Fitting a nanobody to a ribonuclease P protein

How does a binder cover a greasy patch bordered by charge? The protein component of ribonuclease P from Candidatus Curtissbacteria offers strands bearing valine, isoleucine and tryptophan among many basic side chains. Burying nonpolar surface is generally favorable, but taking water from a charge is costly unless a partner replaces it.

Target sequence: MLPSKSRLKTSFFRSESKKYKKRVWGKNIVLSFEKGSGQLKAGVVVSKKIAALATRRNRIKRMIYESLRGYQDKLNGDLVIIVKEDLADLKKAEVEKILQPLLKKLI

Starting nanobody: QVQLQESGGGLVQPGGSLRLSCAASGSDFETLIMGWYRQAPGKQRELVAAILTESIINYADSVKGRFTISRDNAKNTVYLQMNSLKPEDTAVYYCTADDPLRRKFYWGQGTQVTVSS

Predicted starting complex, target first:
Amino acid sequence: MLPSKSRLKTSFFRSESKKYKKRVWGKNIVLSFEKGSGQLKAGVVVSKKIAALATRRNRIKRMIYESLRGYQDKLNGDLVIIVKEDLADLKKAEVEKILQPLLKKLI
Amino acid sequence: QVQLQESGGGLVQPGGSLRLSCAASGSDFETLIMGWYRQAPGKQRELVAAILTESIINYADSVKGRFTISRDNAKNTVYLQMNSLKPEDTAVYYCTADDPLRRKFYWGQGTQVTVSS
Repeated sequence: MLPSKSRLKTSFFRSESKKYKKRVWGKNIVLSFEKGSGQLKAGVVVSKKIAALATRRNRIKRMIYESLRGYQDKLNGDLVIIVKEDLADLKKAEVEKILQPLLKKLI
Repeated sequence: QVQLQESGGGLVQPGGSLRLSCAASGSDFETLIMGWYRQAPGKQRELVAAILTESIINYADSVKGRFTISRDNAKNTVYLQMNSLKPEDTAVYYCTADDPLRRKFYWGQGTQVTVSS
């Protein structure tokens, strides 16, 4: 699981320059990454429209944060992950299979 | 297909406060990166603040500690509380929405803020 200190809190969207911002669009997930010099900080957005129950939204977020384990040394900057479908019924391994090819496009 | 309506601009004395509001329609508001830009006469537009969630916020250095961005997802509205206003804050303030899902960036029509004695 990605440590809580590596999760986004404040200081997001530091630059208007598209030179340092990259987006990757997948079927279930959009990644928005702003390259920087610091360690990876990530935030996950699951809207109530995607999953109405908070327990489902929290499960989706947790699986995604767990799937980012191992990328802390491979990505430097701020990563926002926007979920497009309710993934709460998936297993962690299935979420990893969705995320890994998208994350590799950022390296 | 996001529409943005700003309000709350006006004339205020140095050291005063204003609160800007921006109502958004036409998309899933929770997934929008909401923000405020400003443009002073003769200058380029500059980012003032951006917000994705109540915990994911960015400010321009020139406004840190004086301005606070917030959002109310139930009302599809973003706010900019501007305190300790200075003459150099005088500008047209634009609400913005960055929609990563639709690959679109939207601008409001702007609201004038004037800080003058």

All structures and binding effects here, however plausible, are computed predictions rather than measurements. Numbering runs sequentially along each chain, following no antibody scheme. Every candidate edits the binder, building on the best design so far, and is compared with it.

Binder P100, in CDR3, rests against target R23 and I82, and its backbone hydrogen-bonds to W25. Would P100A tighten or loosen the grip?

Prediction: Tighten it, so P100A is kept. Alanine retains the target R23 and W25 contacts but leaves I82. The contacts do not explain the gain; removing proline's ring may let the loop settle better.

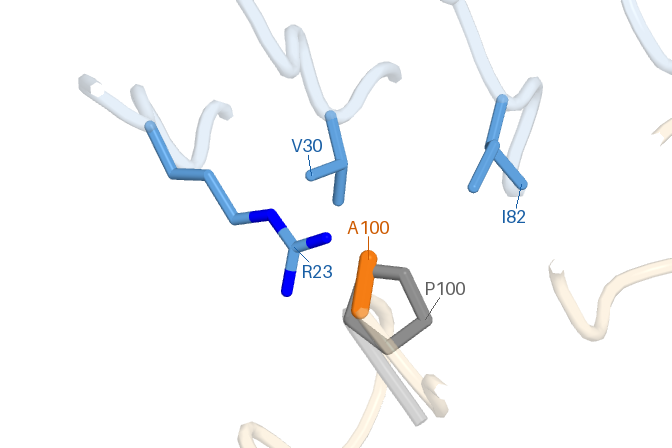
P100A near R23, V30 and I82, with the old side chain gray, the new one orange and target residues blue. Here and below, any dashes link polar atoms that lie close in one sampled model; the discussion ignores those that don't recur across predictions.

Binder I56, in CDR2, lies against target G43. Is I56M affinity-enhancing, affinity-reducing or neutral?

Prediction: Neutral, and I56 stays. The binder shifts and methionine meets target V80 instead, apparently an even trade of nonpolar contacts.

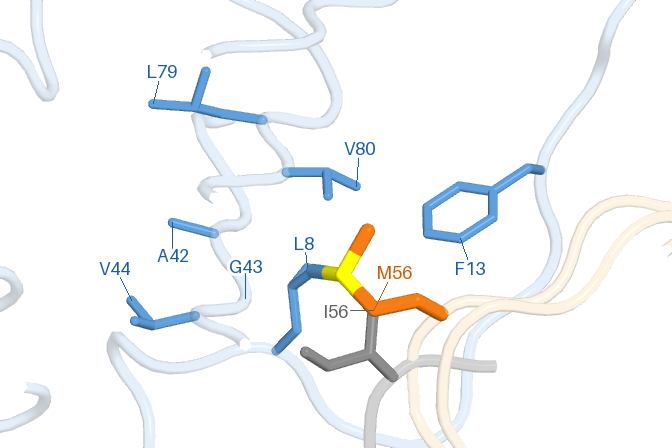
I56M near target A42, G43 and V80.

Binder I57, also in CDR2, has no consistent target partner. Does I57Y make the binder stickier?

Prediction: No, about equally sticky, and I57 stays. Tyrosine touches target T10 and pairs backbones with S11, while other binder residues reach target F12 and F13. These added contacts seem to contribute little.

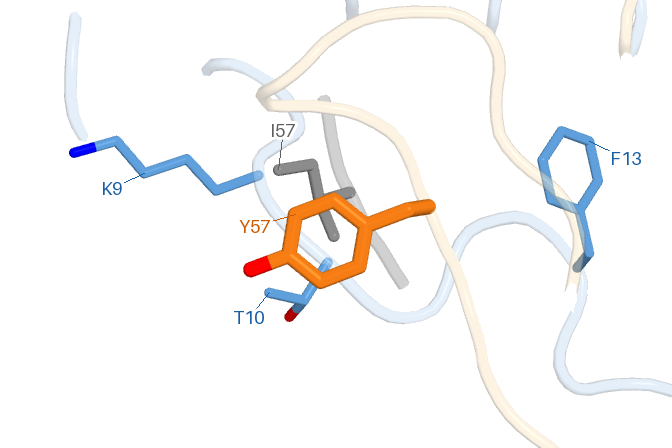
I57Y near target K9, T10 and F13.

Binder D98, in CDR3, forms a salt bridge with target R23. Is D98S likely to make the binder stickier?

Prediction: No, likely far less sticky, so D98 stays. No reliable bound arrangement emerges. Serine is uncharged, suggesting that the ion pair helps anchor the binder.

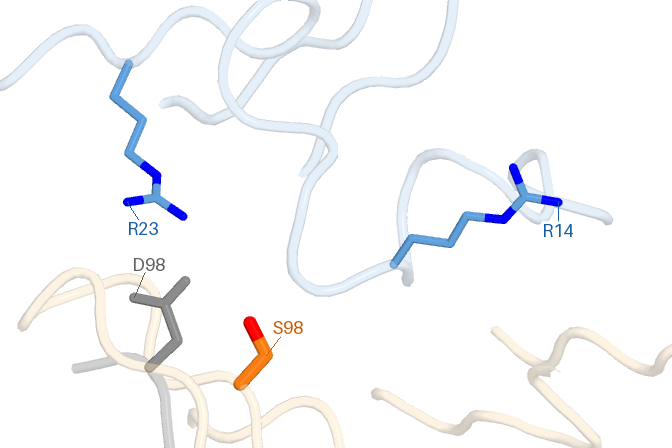
D98S near target R14 and R23.

Binder L101, in CDR3, sits against target V30, I82 and K84. Would L101Y tighten or loosen the grip?

Prediction: Neither, likely, and L101 stays. Tyrosine covers target N28, I29, V30 and K84, with hydrogen bonds to W25, K27 and N28. Those bonds may only repay the cost of shedding water and leaving I82.

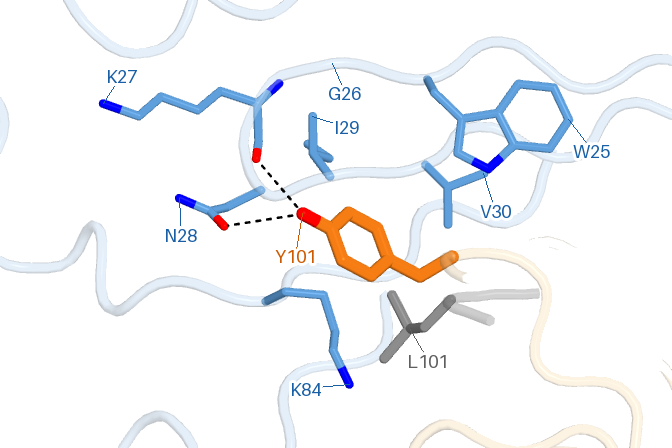
L101Y near target W25, K27, N28 and K84.

Binder N58, in CDR2, touches target F13, while binder L101 still meets target V30, I82 and K84. Is N58K+L101W affinity-enhancing, affinity-reducing or neutral?

Prediction: Affinity-enhancing, and both edits are kept. In a shifted pose, lysine forms a salt bridge with target E34. Tryptophan spreads over target W25, N28, I29, V30 and K84, its backbone bonding to W25. Charge pairing, broader coverage or both could be responsible.

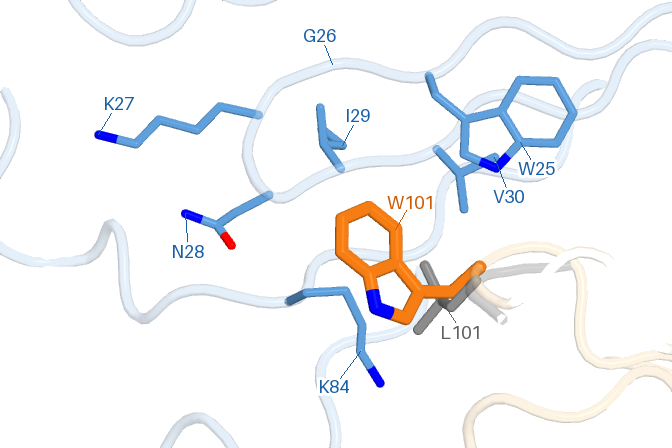
L101W near target W25, N28, V30 and K84, with the old binder laid onto the new pose.

Binder K58 now pairs with target E34. Does K58D make the binder stickier?

Prediction: No, less sticky, so K58 stays. The binder moves, placing aspartate against target F12, F13 and R14, and binder W101 loses its bond to target W25. Replacing attraction to E34 with repulsion is a likely cause.

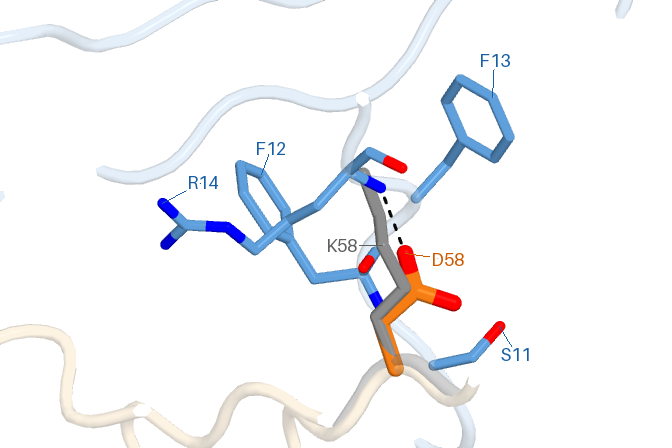
K58D near target F12, F13 and R14, with the old binder laid onto the new pose.

Binder W101 spans target W25, N28 to V30 and K84, and its CDR3 neighbor R103 leans on target W25. Is W101L+R103N likely to make the binder stickier?

Prediction: No, likely unchanged, and neither edit is kept. The pose shifts, leucine returns to target V30, I82 and K84, and asparagine touches W25 while hydrogen-bonding to R23. Either that bond offsets lost coverage or tryptophan offers little over leucine.

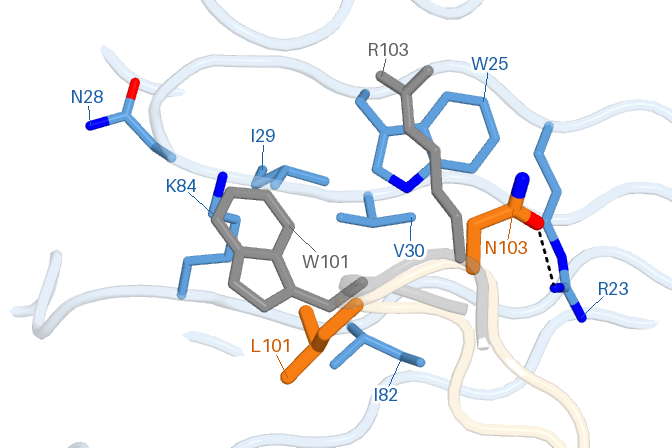
W101L+R103N near target R23, W25, V30 and I82.

Binder K104, in CDR3, makes no lasting contact with the target. Would K104S tighten or loosen the grip?

Prediction: Neither, likely, and K104 stays. Although the pose changes, serine finds no steady partner either, so this position probably lies outside the working interface.

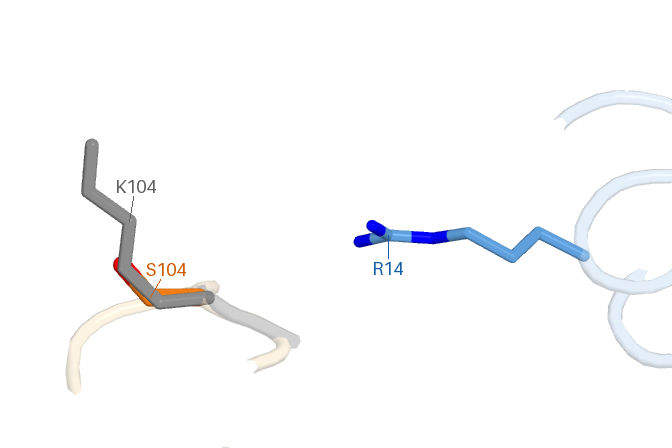
K104S with target R14.

Binder W101 and R103 still share target W25, with the tryptophan also covering N28 to V30 and K84. Is W101L+R103D affinity-enhancing, affinity-reducing or neutral?

Prediction: Neutral, and neither edit is kept. Leucine meets target V30, I82 and K84, while aspartate keeps W25 and forms a salt bridge with R23. The binder shifts and CDR1 loses contacts with target K48 and K49, perhaps cancelling the benefit.

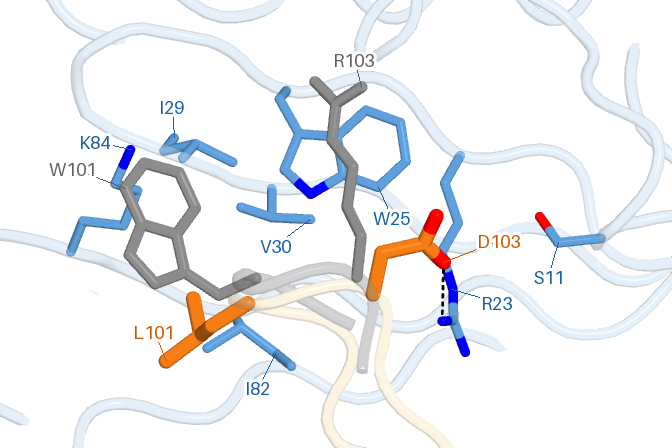
W101L+R103D near target R23, W25, V30 and K84.

Binder D98 now pairs with both K21 and R23 of the target. Does D98T make the binder stickier?

Prediction: No, far less sticky, so D98 stays. Threonine finds no stable partner, and CDR1 contacts rearrange as the binder moves. As with serine, a hydroxyl seems a poor substitute for negative charge.

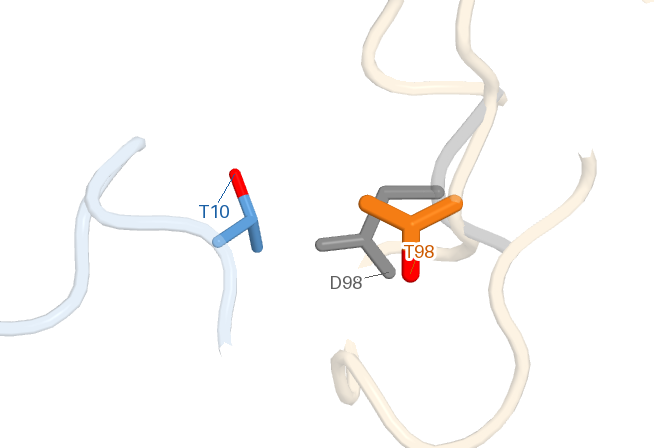
D98T with target T10, the old binder laid onto the new pose.

Binder T31, in CDR1, touches target I82, and binder W101 covers the target patch around W25, V30 and K84. Is T31Y+W101Q likely to make the binder stickier?

Prediction: No, likely far less sticky, and both edits are dropped. Tyrosine reaches target V45, S47, I82 and the V83 backbone, but glutamine only grazes W25 and K84. Binder D28 also loses target S47 and K49. Lost nonpolar coverage, crowding in CDR1 or both may be to blame.

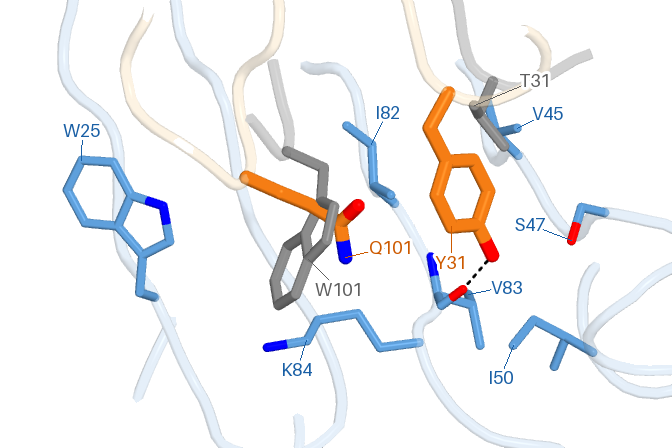
T31Y+W101Q near target W25, V45, I82 and K84.

Binder D28, in CDR1, hydrogen-bonds to target S47 and touches K49, while binder R103 rests on target W25. Would D28V+R103S tighten or loosen the grip?

Prediction: Loosen it greatly, so neither edit is kept. Valine retains target K49 but loses the S47 bond, and serine merely brushes R23 and W25. Either loss could matter; the tolerated replacements at binder position 103 both stay against target W25.

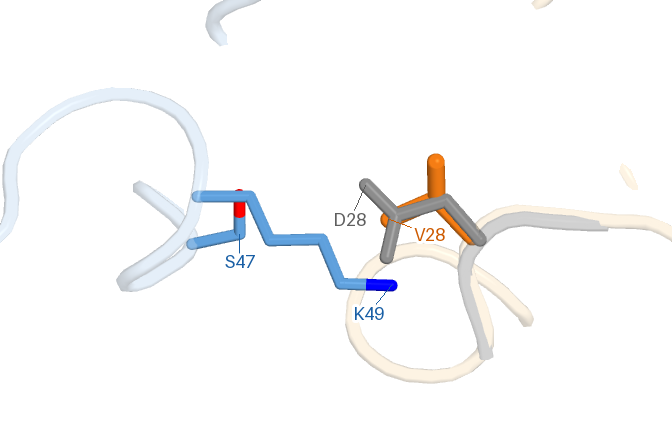
D28V near target S47 and K49, with the old binder laid onto the new pose.

In CDR2, binder L52 touches target V45 and V80, and binder I56 touches target G43. Is L52F+I56M affinity-enhancing, affinity-reducing or neutral?

Prediction: Affinity-enhancing, and both edits are kept. Phenylalanine covers target G43, V45, V80 and I82, and methionine lies across A42, G43, D78 and V80. The pose shifts, and binder W101 leaves target W25. Fuller coverage of the strands probably helps. Since I56M alone is predicted neutral in an earlier design, the gain may come from phenylalanine or from the pairing.

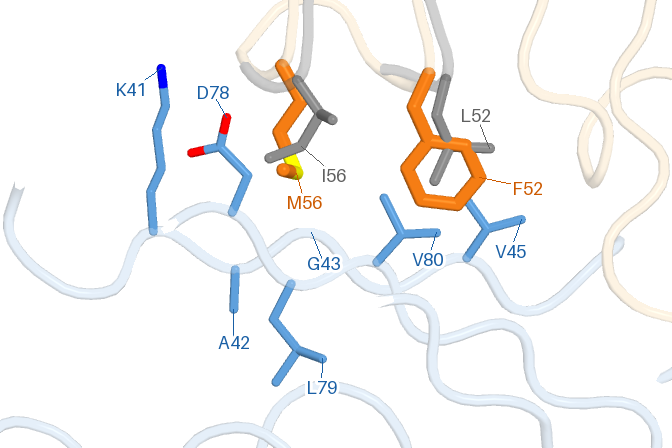
L52F+I56M near target A42, G43, V45 and V80.

Binder E30, in CDR1, touches target V45 and hydrogen-bonds to the K48 backbone, while binder F52 covers target G43, V45, V80 and I82. Does E30V+F52L make the binder stickier?

Prediction: No, less sticky, and both edits are dropped. Valine only skims target V45 to K48, leucine holds just V45 and V80, and binder D98 loses target K21. The missing polar contacts and reduced coverage may each contribute.

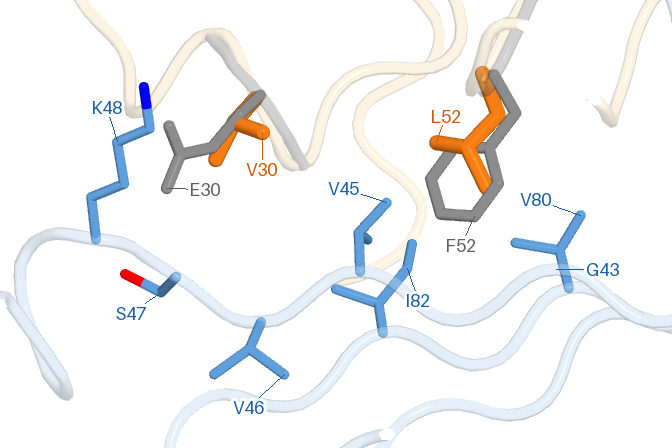
E30V+F52L near target V45, K48, V80 and I82.

Binder M56 lies across target A42, G43, D78 and V80, and binder D98 pairs with target K21 and R23. Is M56L+D98W likely to make the binder stickier?

Prediction: No, likely far less sticky, so neither edit is kept. In a shifted pose, leucine keeps methionine's partners and adds target K41, while tryptophan rests on target R23 and S32 without salt bridges. Given D98S and D98T, lost charge is the likelier cause, though M56L is not tested alone.

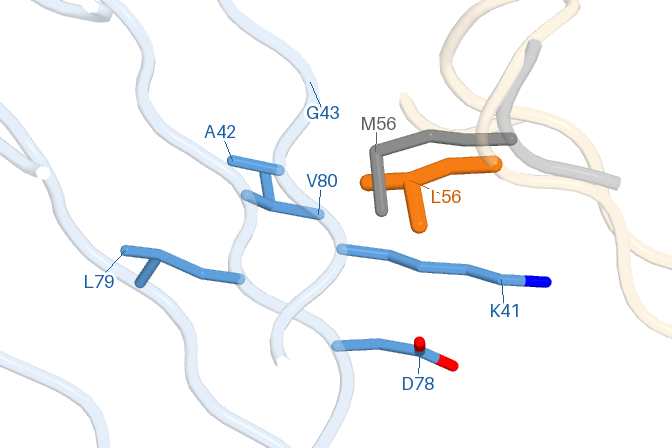
M56L near target K41, G43, D78 and V80.

The best design overall carries L52F+I56M+N58K+P100A+L101W. It is predicted to bind far better than the start, with a confidently modelled interface.

Final sequence: QVQLQESGGGLVQPGGSLRLSCAASGSDFETLIMGWYRQAPGKQRELVAAIFTESMIKYADSVKGRFTISRDNAKNTVYLQMNSLKPEDTAVYYCTADDAWRRKFYWGQGTQVTVSS

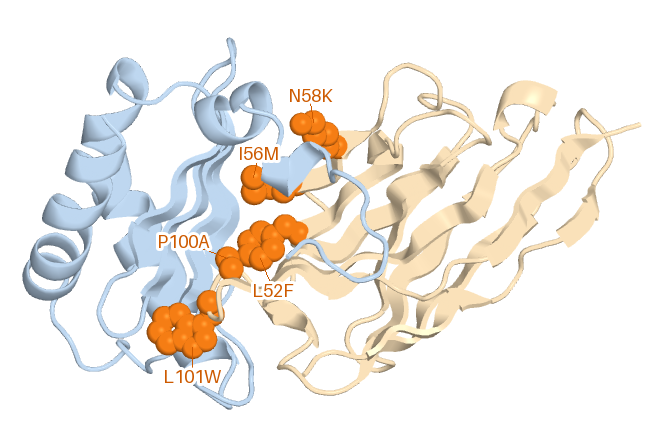
The whole final complex, with the target pale blue, the binder pale orange and side chains that differ from the start as orange spheres.

The predictions favor a nonpolar center with matched charges around it. Most clearly, they favor aspartate at binder position 98, facing target K21 and R23. They also favor lysine at 58 opposite target E34, and phenylalanine at 52 together with methionine at 56 over the target strands around G43, V45 and V80. In CDR3, alanine is preferred to proline at 100, position 101 accepts a sizeable hydrophobic or aromatic side chain near target V30, and position 103 appears to tolerate different charges while it stays against target W25.

The predictions argue against an uncharged residue at binder position 98 or an acid at 58. Less certainly, because the evidence comes from paired edits, they favor keeping the polar CDR1 residues D28, E30 and T31 beside the target's S47 to K49 loop, and avoiding glutamine at 101 and serine at 103.